Client: An isoleucine on one of the target's helices has four binder side chains gathered around it. What are the two proteins?

Consultant: The target is a plasmid stabilization system protein from Methanothrix, possibly just one domain, and the binder is a nanobody. All structures and binding outcomes here are computed, not measured.

Client: The target sequence is: MTYTLIILPRAQKYLDELGEDDIKKIGSGIEELKKNPYRSRPLVDIKKLRGFRSPPMYRLRVGRHRLRYFGIGCGIISLRRPKERYT

The starting nanobody, numbered sequentially along its chain, is: EVQLQASGGGLVQAGGSLRLSCAASGSTYRINRMAWYRQSPGKERELVAKSRRGTTTYADSVKGRFTISNDAAKNTVDLQMNSLKPEDTAVYYCNAFVYRVTAESFPTLDVWGQGTQVTVSS

Structure prediction before any mutation:
């Protein structure tokens, strides 16, 4: 099974604002998603998000960053602690 | 691949000015941070100036004399060097931290340009 990484414009804009160390950590986390984007495991903190069904949405946590994505590829990165956004 | 090209070095008398330019070319990589380093004979390479999203950092020895500036449209970073001293004589290198998101990977690179000689005579 091959997983395709797709970064949406809002997520790209967020990445562009991050420091070097955060970009490296997010990159490492994304490489782990390509192995299995669904199963949470040691050092790979994945959660299926409630309220999303068409398609289901997941979240990978990398430090304070939360990367949200769909089951076929890495799609959306949201930076807000208070609430998730996807339209 | 990402390549950095530094230019603008040369010979100048003490008190003079030079402007170095660093251009990044031929790449889909996004530039997160650009920096200038220098290396004098017999010494380790040292950071001179760093710029990331408009935030700048300078070595104490150059504060007030050197100014780093970026032009995102040209994908260049310049170093304006004023009030030059013989101690500023060195090979100056530009450096960039870049990254890219592809369908298959998330590569990051720390890229170095070839040096440009700056010589400040007494």
């Amino acid at each position: 099974m091959t997983y395709t990484l797709i970064i949406l414009p809002r997520a790209q804009k967020y990445l562009d604002e991050l420091g070097e160390d955060d970009i490296k950590k997010i990159g490492s986390g994304i490489e782990e998603l390509k192995k299995n984007p669904y199963r949470s495991r040691p050092l790979v903190d994945i959660k299926k998000l409630r309220g999303f069904r068409s398609p289901p949405m997941y979240r990978l946590r990398v430090g304070r960053h939360r990367l949200r994505y769909f089951g076929i590829g890495c799609g959306i990165i949201s930076l807000r602690r208070p609430k998730e956004r996807y339209t | 691949e990402v390549q950095l090209q530094a230019s603008g070095g040369g010979l100048v008398q003490a008190g003079g000015s030079l402007r170095l330019s660093c251009a990044a070319s031929g790449s889909t990589y996004r530039i997160n941070r650009m920096a200038w380093y220098r290396q004098s004979p017999g010494k380790e390479r040292e950071l001179v100036a760093k710029s990331r999203r408009g935030t700048t950092t300078y070595a104490d020895s150059v504060k007030g004399r050197f100014t780093i500036s970026n032009d995102a449209a040209k994908n260049t970073v310049d170093l304006q060097m004023n009030s030059l001293k013989p101690e500023d004589t060195a090979v100056y290198y530009c450096n960039a931290f870049v990254y890219r998101v592809t369908a298959e990977s998330f590569p990051t690179l720390d890229v170095w340009g070839q040096g440009t000689q700056v010589t400040v005579s007494s």

Consultant: That isoleucine is the target's Ile23. Every mutation is in the binder, and the residues it touches are the target's.

Client: The first trial makes Arg30→Glu in CDR1, with Tyr99→Phe and Phe106→Met in CDR3. What do the originals do?

Consultant: Arg30 forms a salt bridge with Asp16. Tyr99 hydrogen-bonds to Gln12 and Asp16 and lies against Leu15 and Ile23, while Phe106 covers Leu15, Ile23, Gly27 and Ile30. The variant is predicted to bind far worse, with no reliable pose. Glutamate may repel Asp16, and phenylalanine lacks tyrosine's hydrogen-bonding hydroxyl. The start remains the reference, our best design so far.

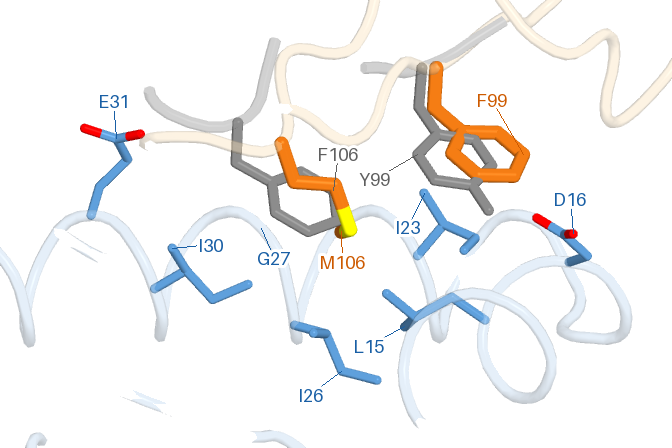
Phe106→Met and Tyr99→Phe near the target's Leu15, Asp16 and Ile23, with old side chains gray, new ones orange and target residues blue. Each close-up shows one of several predicted models, with close polar atoms joined by dashes; only those that persist from model to model count as bonds in the text.

Client: What about Asn32→Ser in CDR1, with Phe106→Tyr?

Consultant: Asn32 hydrogen-bonds to the Leu18 backbone and touches Ile23, which Phe106 also covers. Predicted binding is far worse, and the placement is uncertain. Serine may not reach that backbone, or the added hydroxyl may sit badly on a hydrophobic patch.

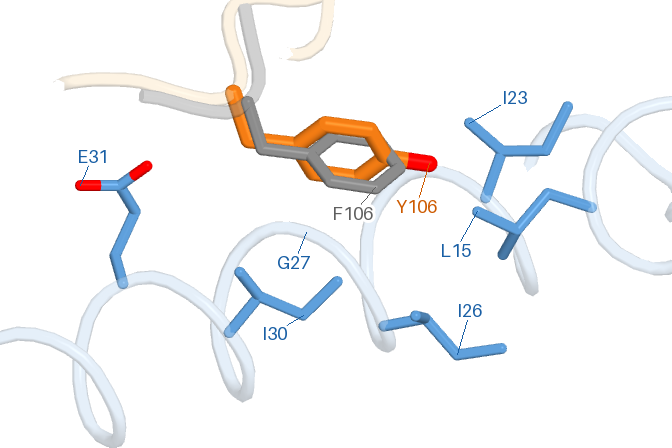
Phe106→Tyr beside the target's Leu15, Ile23, Gly27 and Ile30.

Client: And Phe97→His, Tyr99→Leu and Thr102→Lys, all in CDR3?

Consultant: Phe97 rests on Glu20, Ile23 and Lys24, Tyr99 bonds to Gln12 and Asp16, and Thr102 only grazes Leu5. This too is predicted to bind far worse. No dependable pose emerges, but replacing two large rings plausibly costs both packing and hydrogen bonds.

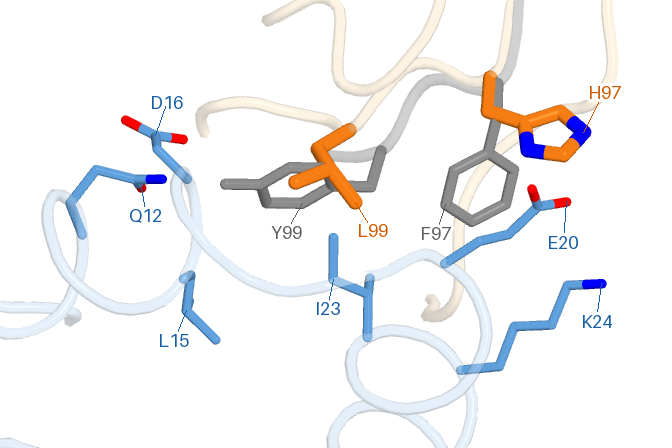
Tyr99→Leu and Phe97→His, overlaid on the reference pose, near the target's Asp16, Glu20 and Ile23.

Client: Suppose Phe97→His comes with Arg53→Ser in CDR2 and Glu104→Gln in CDR3.

Consultant: Besides the Phe97 packing, that involves Arg53's salt bridge to Glu17 and Glu104's backbone hydrogen bond to Lys34. The prediction is far worse binding, without a trustworthy pose. Serine cannot form the salt bridge, and histidine may be too polar for Ile23.

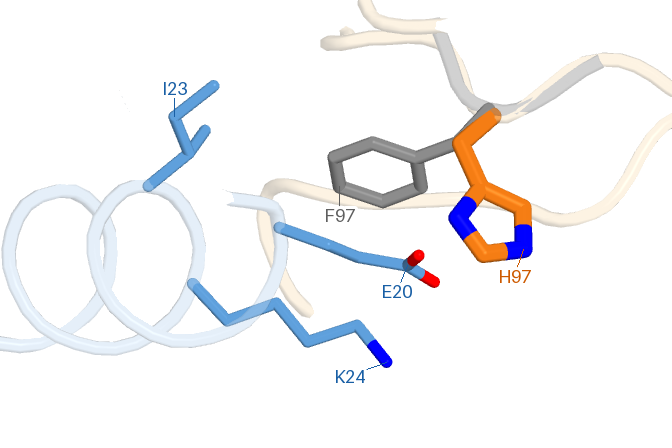
Phe97→His, overlaid on the reference pose, by the target's Glu20, Ile23 and Lys24.

Client: How about Arg33→Tyr in CDR1, with Phe97→Trp?

Consultant: Both originals meet Glu20, Arg33 through a salt bridge and Phe97 through packing. The pair is predicted to bind worse. With the pose unresolved, contacts cannot say why, and the start stays the reference.

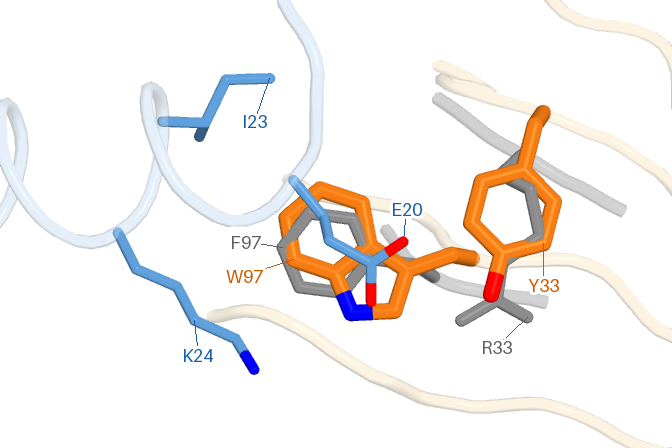
Phe97→Trp and Arg33→Tyr around the target's Glu20, Ile23 and Lys24.

Client: Next come Thr28→Ser, Asn32→Tyr and Glu104→Asp.

Consultant: Thr28, in CDR1, has no lasting contact. Asn32 bonds to the Leu18 backbone, and Glu104 to Lys34. The variant is expected to bind far worse and finds no convincing pose. Tyrosine may be unable to reproduce asparagine's close backbone contact.

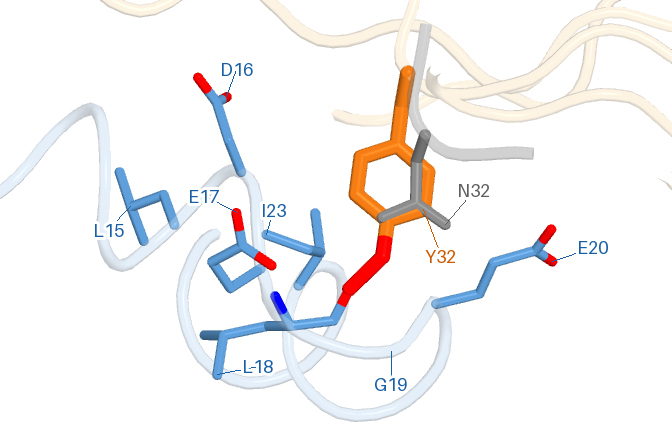
Asn32→Tyr near the target's Leu18, Gly19 and Ile23.

Client: What of Asn32→Gly, Tyr99→Phe and Asp110→Tyr?

Consultant: Asn32 and Tyr99 bond to Leu18 and Asp16 respectively, while Asp110, in CDR3, sits near the like-charged Glu20. Far worse binding is predicted, again without a clear pose. Losing the amide and hydroxyl may outweigh any relief from repulsion.

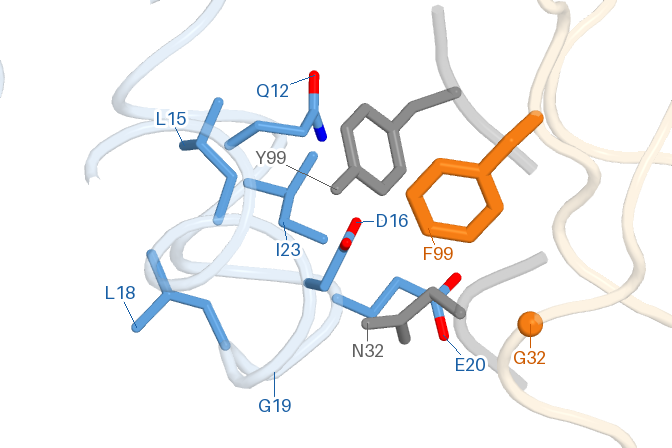
Tyr99→Phe and Asn32→Gly, overlaid on the reference pose, near the target's Gln12, Asp16 and Leu18.

Client: Then Arg53→Lys, with Pro107→Arg in CDR3?

Consultant: Arg53 pairs with Glu17, and Pro107 makes no regular contact. This variant is predicted to bind better, so it becomes the reference. Lys53 keeps the salt bridge and Arg107 has no steady partner, so the contacts do not explain the gain.

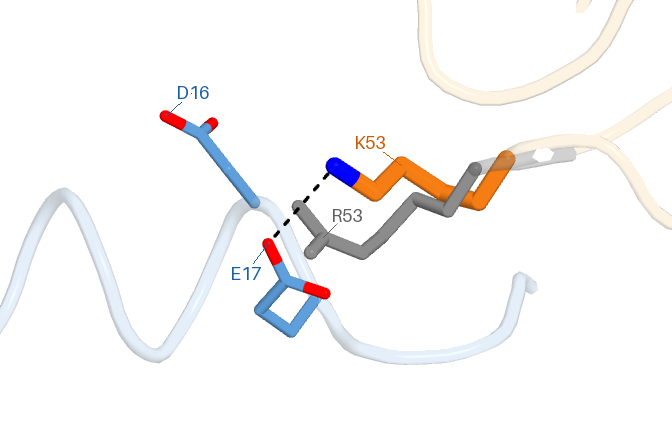
Arg53→Lys beside the target's Asp16 and Glu17.

Client: On that reference, what do Arg33→Tyr, Phe97→Trp and Ser105→Gly do?

Consultant: Arg33 and Phe97 meet Glu20 as before, and Ser105, in CDR3, brushes Glu31 and Lys34. Predicted binding is better, and all three carry forward. Tyr33 now packs on Glu20, Trp97 covers Glu20, Ile23 and Lys24, and Gly105 makes only light contact. The binder's Asp110 no longer sits near Glu20, though Phe106 leaves Ile30. The same two aromatic mutations fared worse earlier, so they seem to depend on context, perhaps glycine's flexibility or the newly added Lys53 and Arg107.

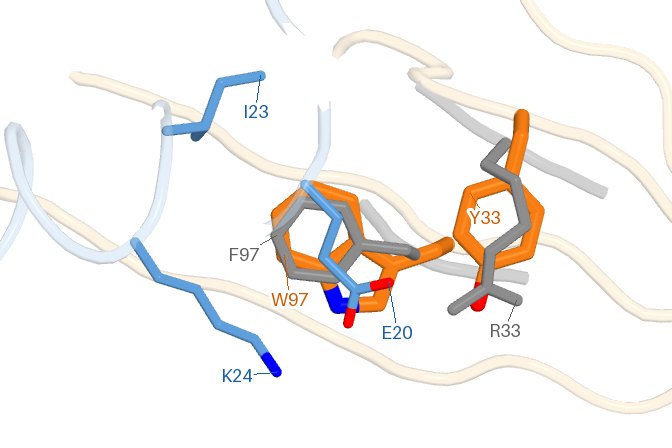
Phe97→Trp and Arg33→Tyr with the target's Glu20, Ile23 and Lys24.

Client: Now take Asn32→Tyr, Ala103→Pro and Gly105→Ser.

Consultant: Asn32 still bonds to Leu18. Ala103, in CDR3, skims Thr4 and Leu5, and Gly105 skims Leu5, Glu31 and Lys34. The combination is predicted to bind far worse, with its pose in doubt. Tyrosine again displaces the amide, and proline, lacking a backbone NH, may pair poorly with the Leu5 strand.

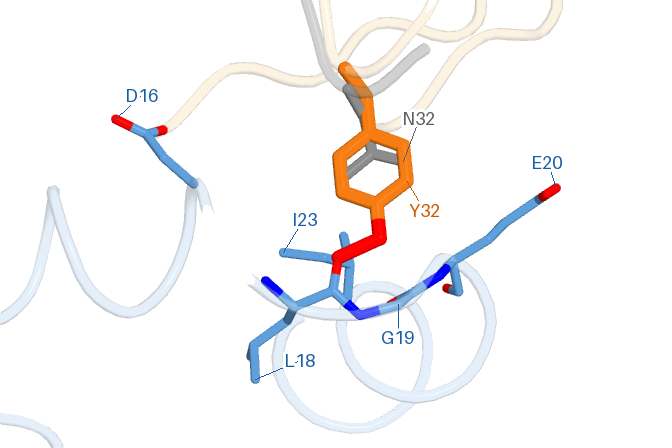
Asn32→Tyr by the target's Asp16, Leu18 and Ile23.

Client: And Trp97→Leu with Gly105→Thr?

Consultant: Trp97 spans Glu20, Ile23 and Lys24, whereas Gly105 hardly meets the target. Binding is predicted to be far worse. Leu97 keeps Glu20 and Lys24 but loses Ile23, and Thr105 remains peripheral. New contacts appear, including a salt bridge from the binder's Lys50 to Glu20, yet apparently do not compensate. Leucine may be too small, or threonine may constrain the loop.

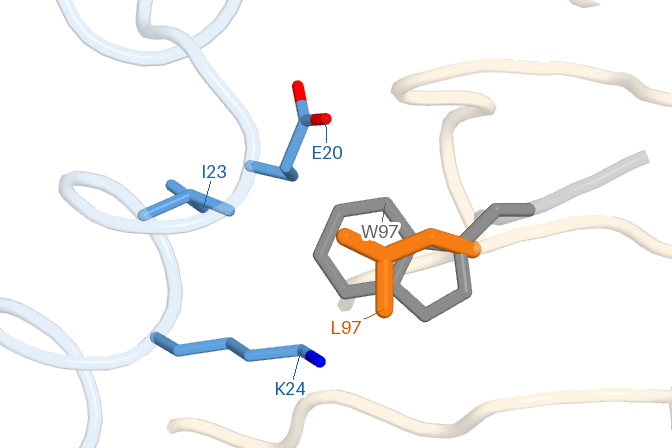
Trp97→Leu against the target's Glu20, Ile23 and Lys24.

Client: What happens with Val98→Ala, Ala103→Ser and Leu109→Ala, all in CDR3?

Consultant: Of these, only Ala103 touches the target, lightly, at Thr4 and Leu5. The variant is predicted to bind better and takes over as the reference. Ser103 makes a backbone-to-backbone hydrogen bond with Leu5, as alanine did at the start. The new alanines have no steady contacts, but Tyr33 and Trp97 gain hydrogen bonds to Glu20, and Phe106 reaches Lys24. The loop may settle more favorably, though no single mutation can be credited.

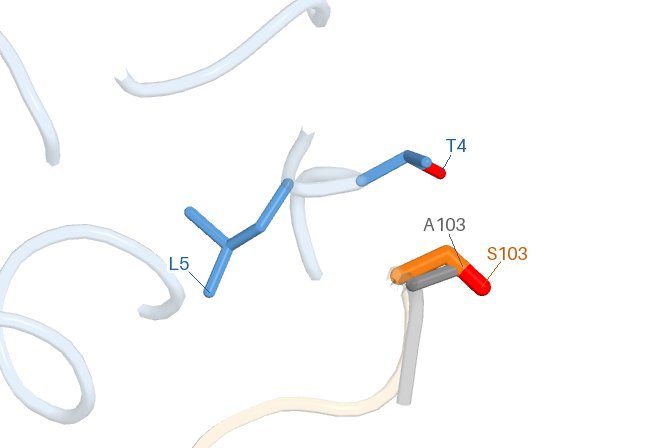
Ala103→Ser alongside the target's Thr4 and Leu5.

Client: From there, Trp97→Phe, Tyr99→Gly and Gly105→Ser?

Consultant: Trp97 bonds to Glu20, Tyr99 bonds to Gln12 and Asp16, both cover Ile23, and Gly105 is marginal. The predictions give far worse binding and no settled pose. Phenylalanine lacks the indole NH, and glycine at 99 probably leaves a gap.

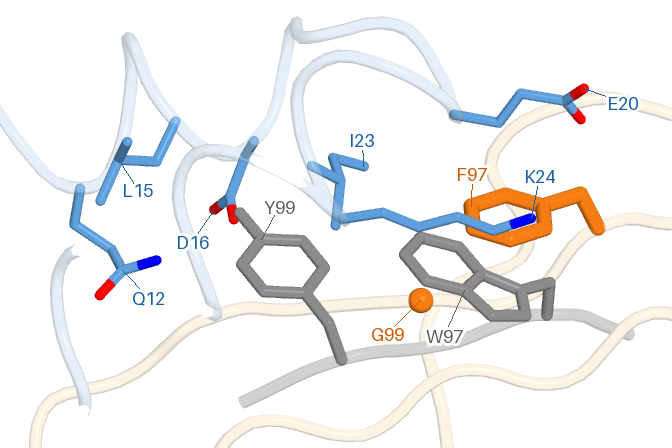
Trp97→Phe and Tyr99→Gly near the target's Asp16, Glu20 and Ile23.

Client: How do Arg52→Gly in CDR2, Tyr99→Ala and Phe106→Leu fare?

Consultant: Arg52 bonds to the backbones of Glu17 and Leu18, Tyr99 to Gln12 and Asp16, and Phe106 lies across Ile23, Lys24, Gly27 and Glu31. They are predicted to bind far worse. Gly52 loses contact, Ala99 keeps only Ile23, and Leu106 only Ile23 and Lys24. The binder's Arg100 picks up Asp16, but Lys53's salt bridge and Tyr33's hydrogen bond disappear. The smaller side chains seem to loosen the wider interface.

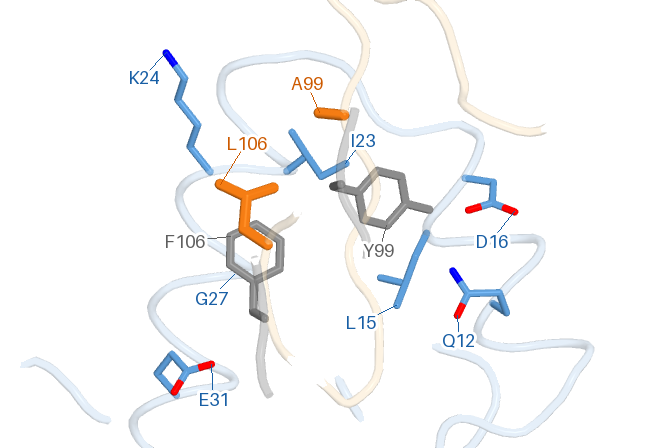
Phe106→Leu and Tyr99→Ala near the target's Asp16, Ile23 and Gly27.

Client: What about Tyr33→Phe, Tyr99→Asp and Gly105→Ala?

Consultant: Tyr33 bonds to Glu20, Tyr99 to Gln12 and Asp16, and Gly105 makes glancing contact. Far worse binding is expected, with no credible pose. Phenylalanine forfeits the hydroxyl, and aspartate would likely repel Asp16.

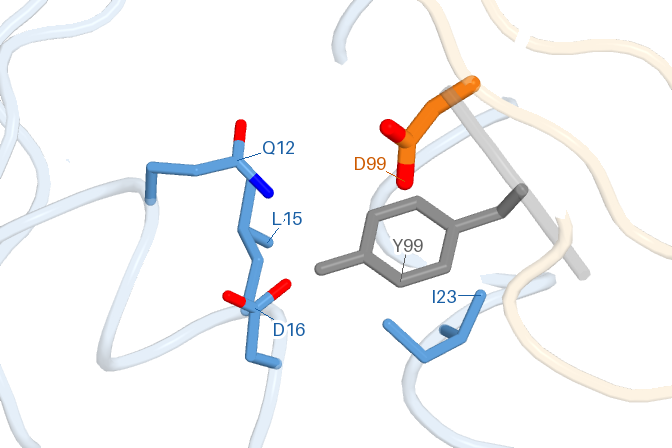
Tyr99→Asp facing the target's Gln12, Leu15, Asp16 and Ile23.

Client: And Tyr99→Arg with Val101→Ser?

Consultant: Tyr99 combines those hydrogen bonds with packing on Leu15 and Ile23, and Val101, also in CDR3, nestles against Ile7 and Ile30. This pair is predicted to bind far worse, and its position is unclear. Arginine could complement Asp16 but may not replace the ring, while serine gives up hydrophobic contact.

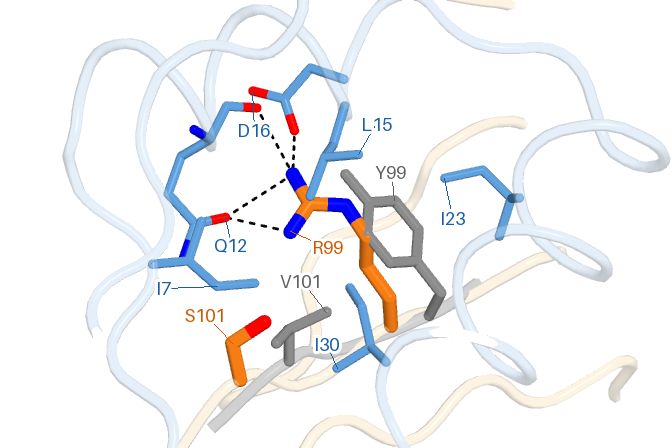
Tyr99→Arg and Val101→Ser near the target's Ile7, Asp16 and Ile30.

Client: Which design is best overall?

Consultant: The current reference, carrying Arg33→Tyr, Arg53→Lys, Phe97→Trp, Val98→Ala, Ala103→Ser, Ser105→Gly, Pro107→Arg and Leu109→Ala. It is predicted to bind far better than the start, with a confidently modelled interface.

Its sequence is: EVQLQASGGGLVQAGGSLRLSCAASGSTYRINYMAWYRQSPGKERELVAKSRKGTTTYADSVKGRFTISNDAAKNTVDLQMNSLKPEDTAVYYCNAWAYRVTSEGFRTADVWGQGTQVTVSS

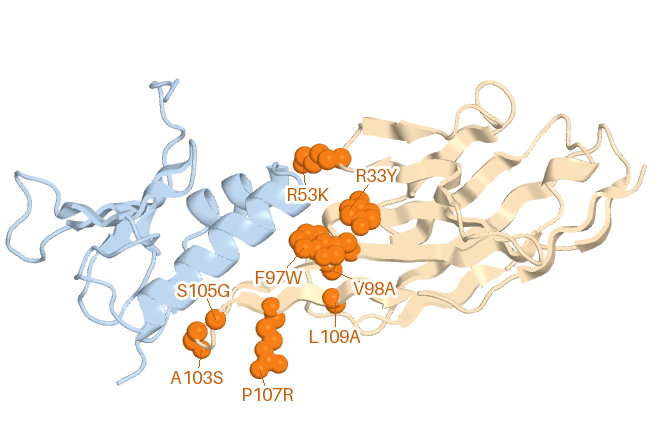
The final complex, with the target pale blue, the binder pale orange and side chains that differ from the start as orange spheres.

Client: So what does this target want from a binder?

Consultant: The predictions favor aromatic rings around the target's Ile23, namely the binder's Trp97, Tyr99 and Phe106, with hydrophobic Val101 against Ile7 and Ile30. The acidic residues suit positive charges or hydrogen-bond donors: Arg30 and Tyr99 for Asp16, Lys53 for Glu17, and Tyr33 and Trp97 for Glu20. Asn32 and Arg52 hold the target's backbone around Leu18, while the binder's backbone at 103 meets Leu5, with glycine nearby at 105.

They disfavor replacing Tyr99 or Asn32, shrinking the aromatic side chains, and placing acids opposite Asp16. Every trial combines mutations, so each individual preference remains an inference.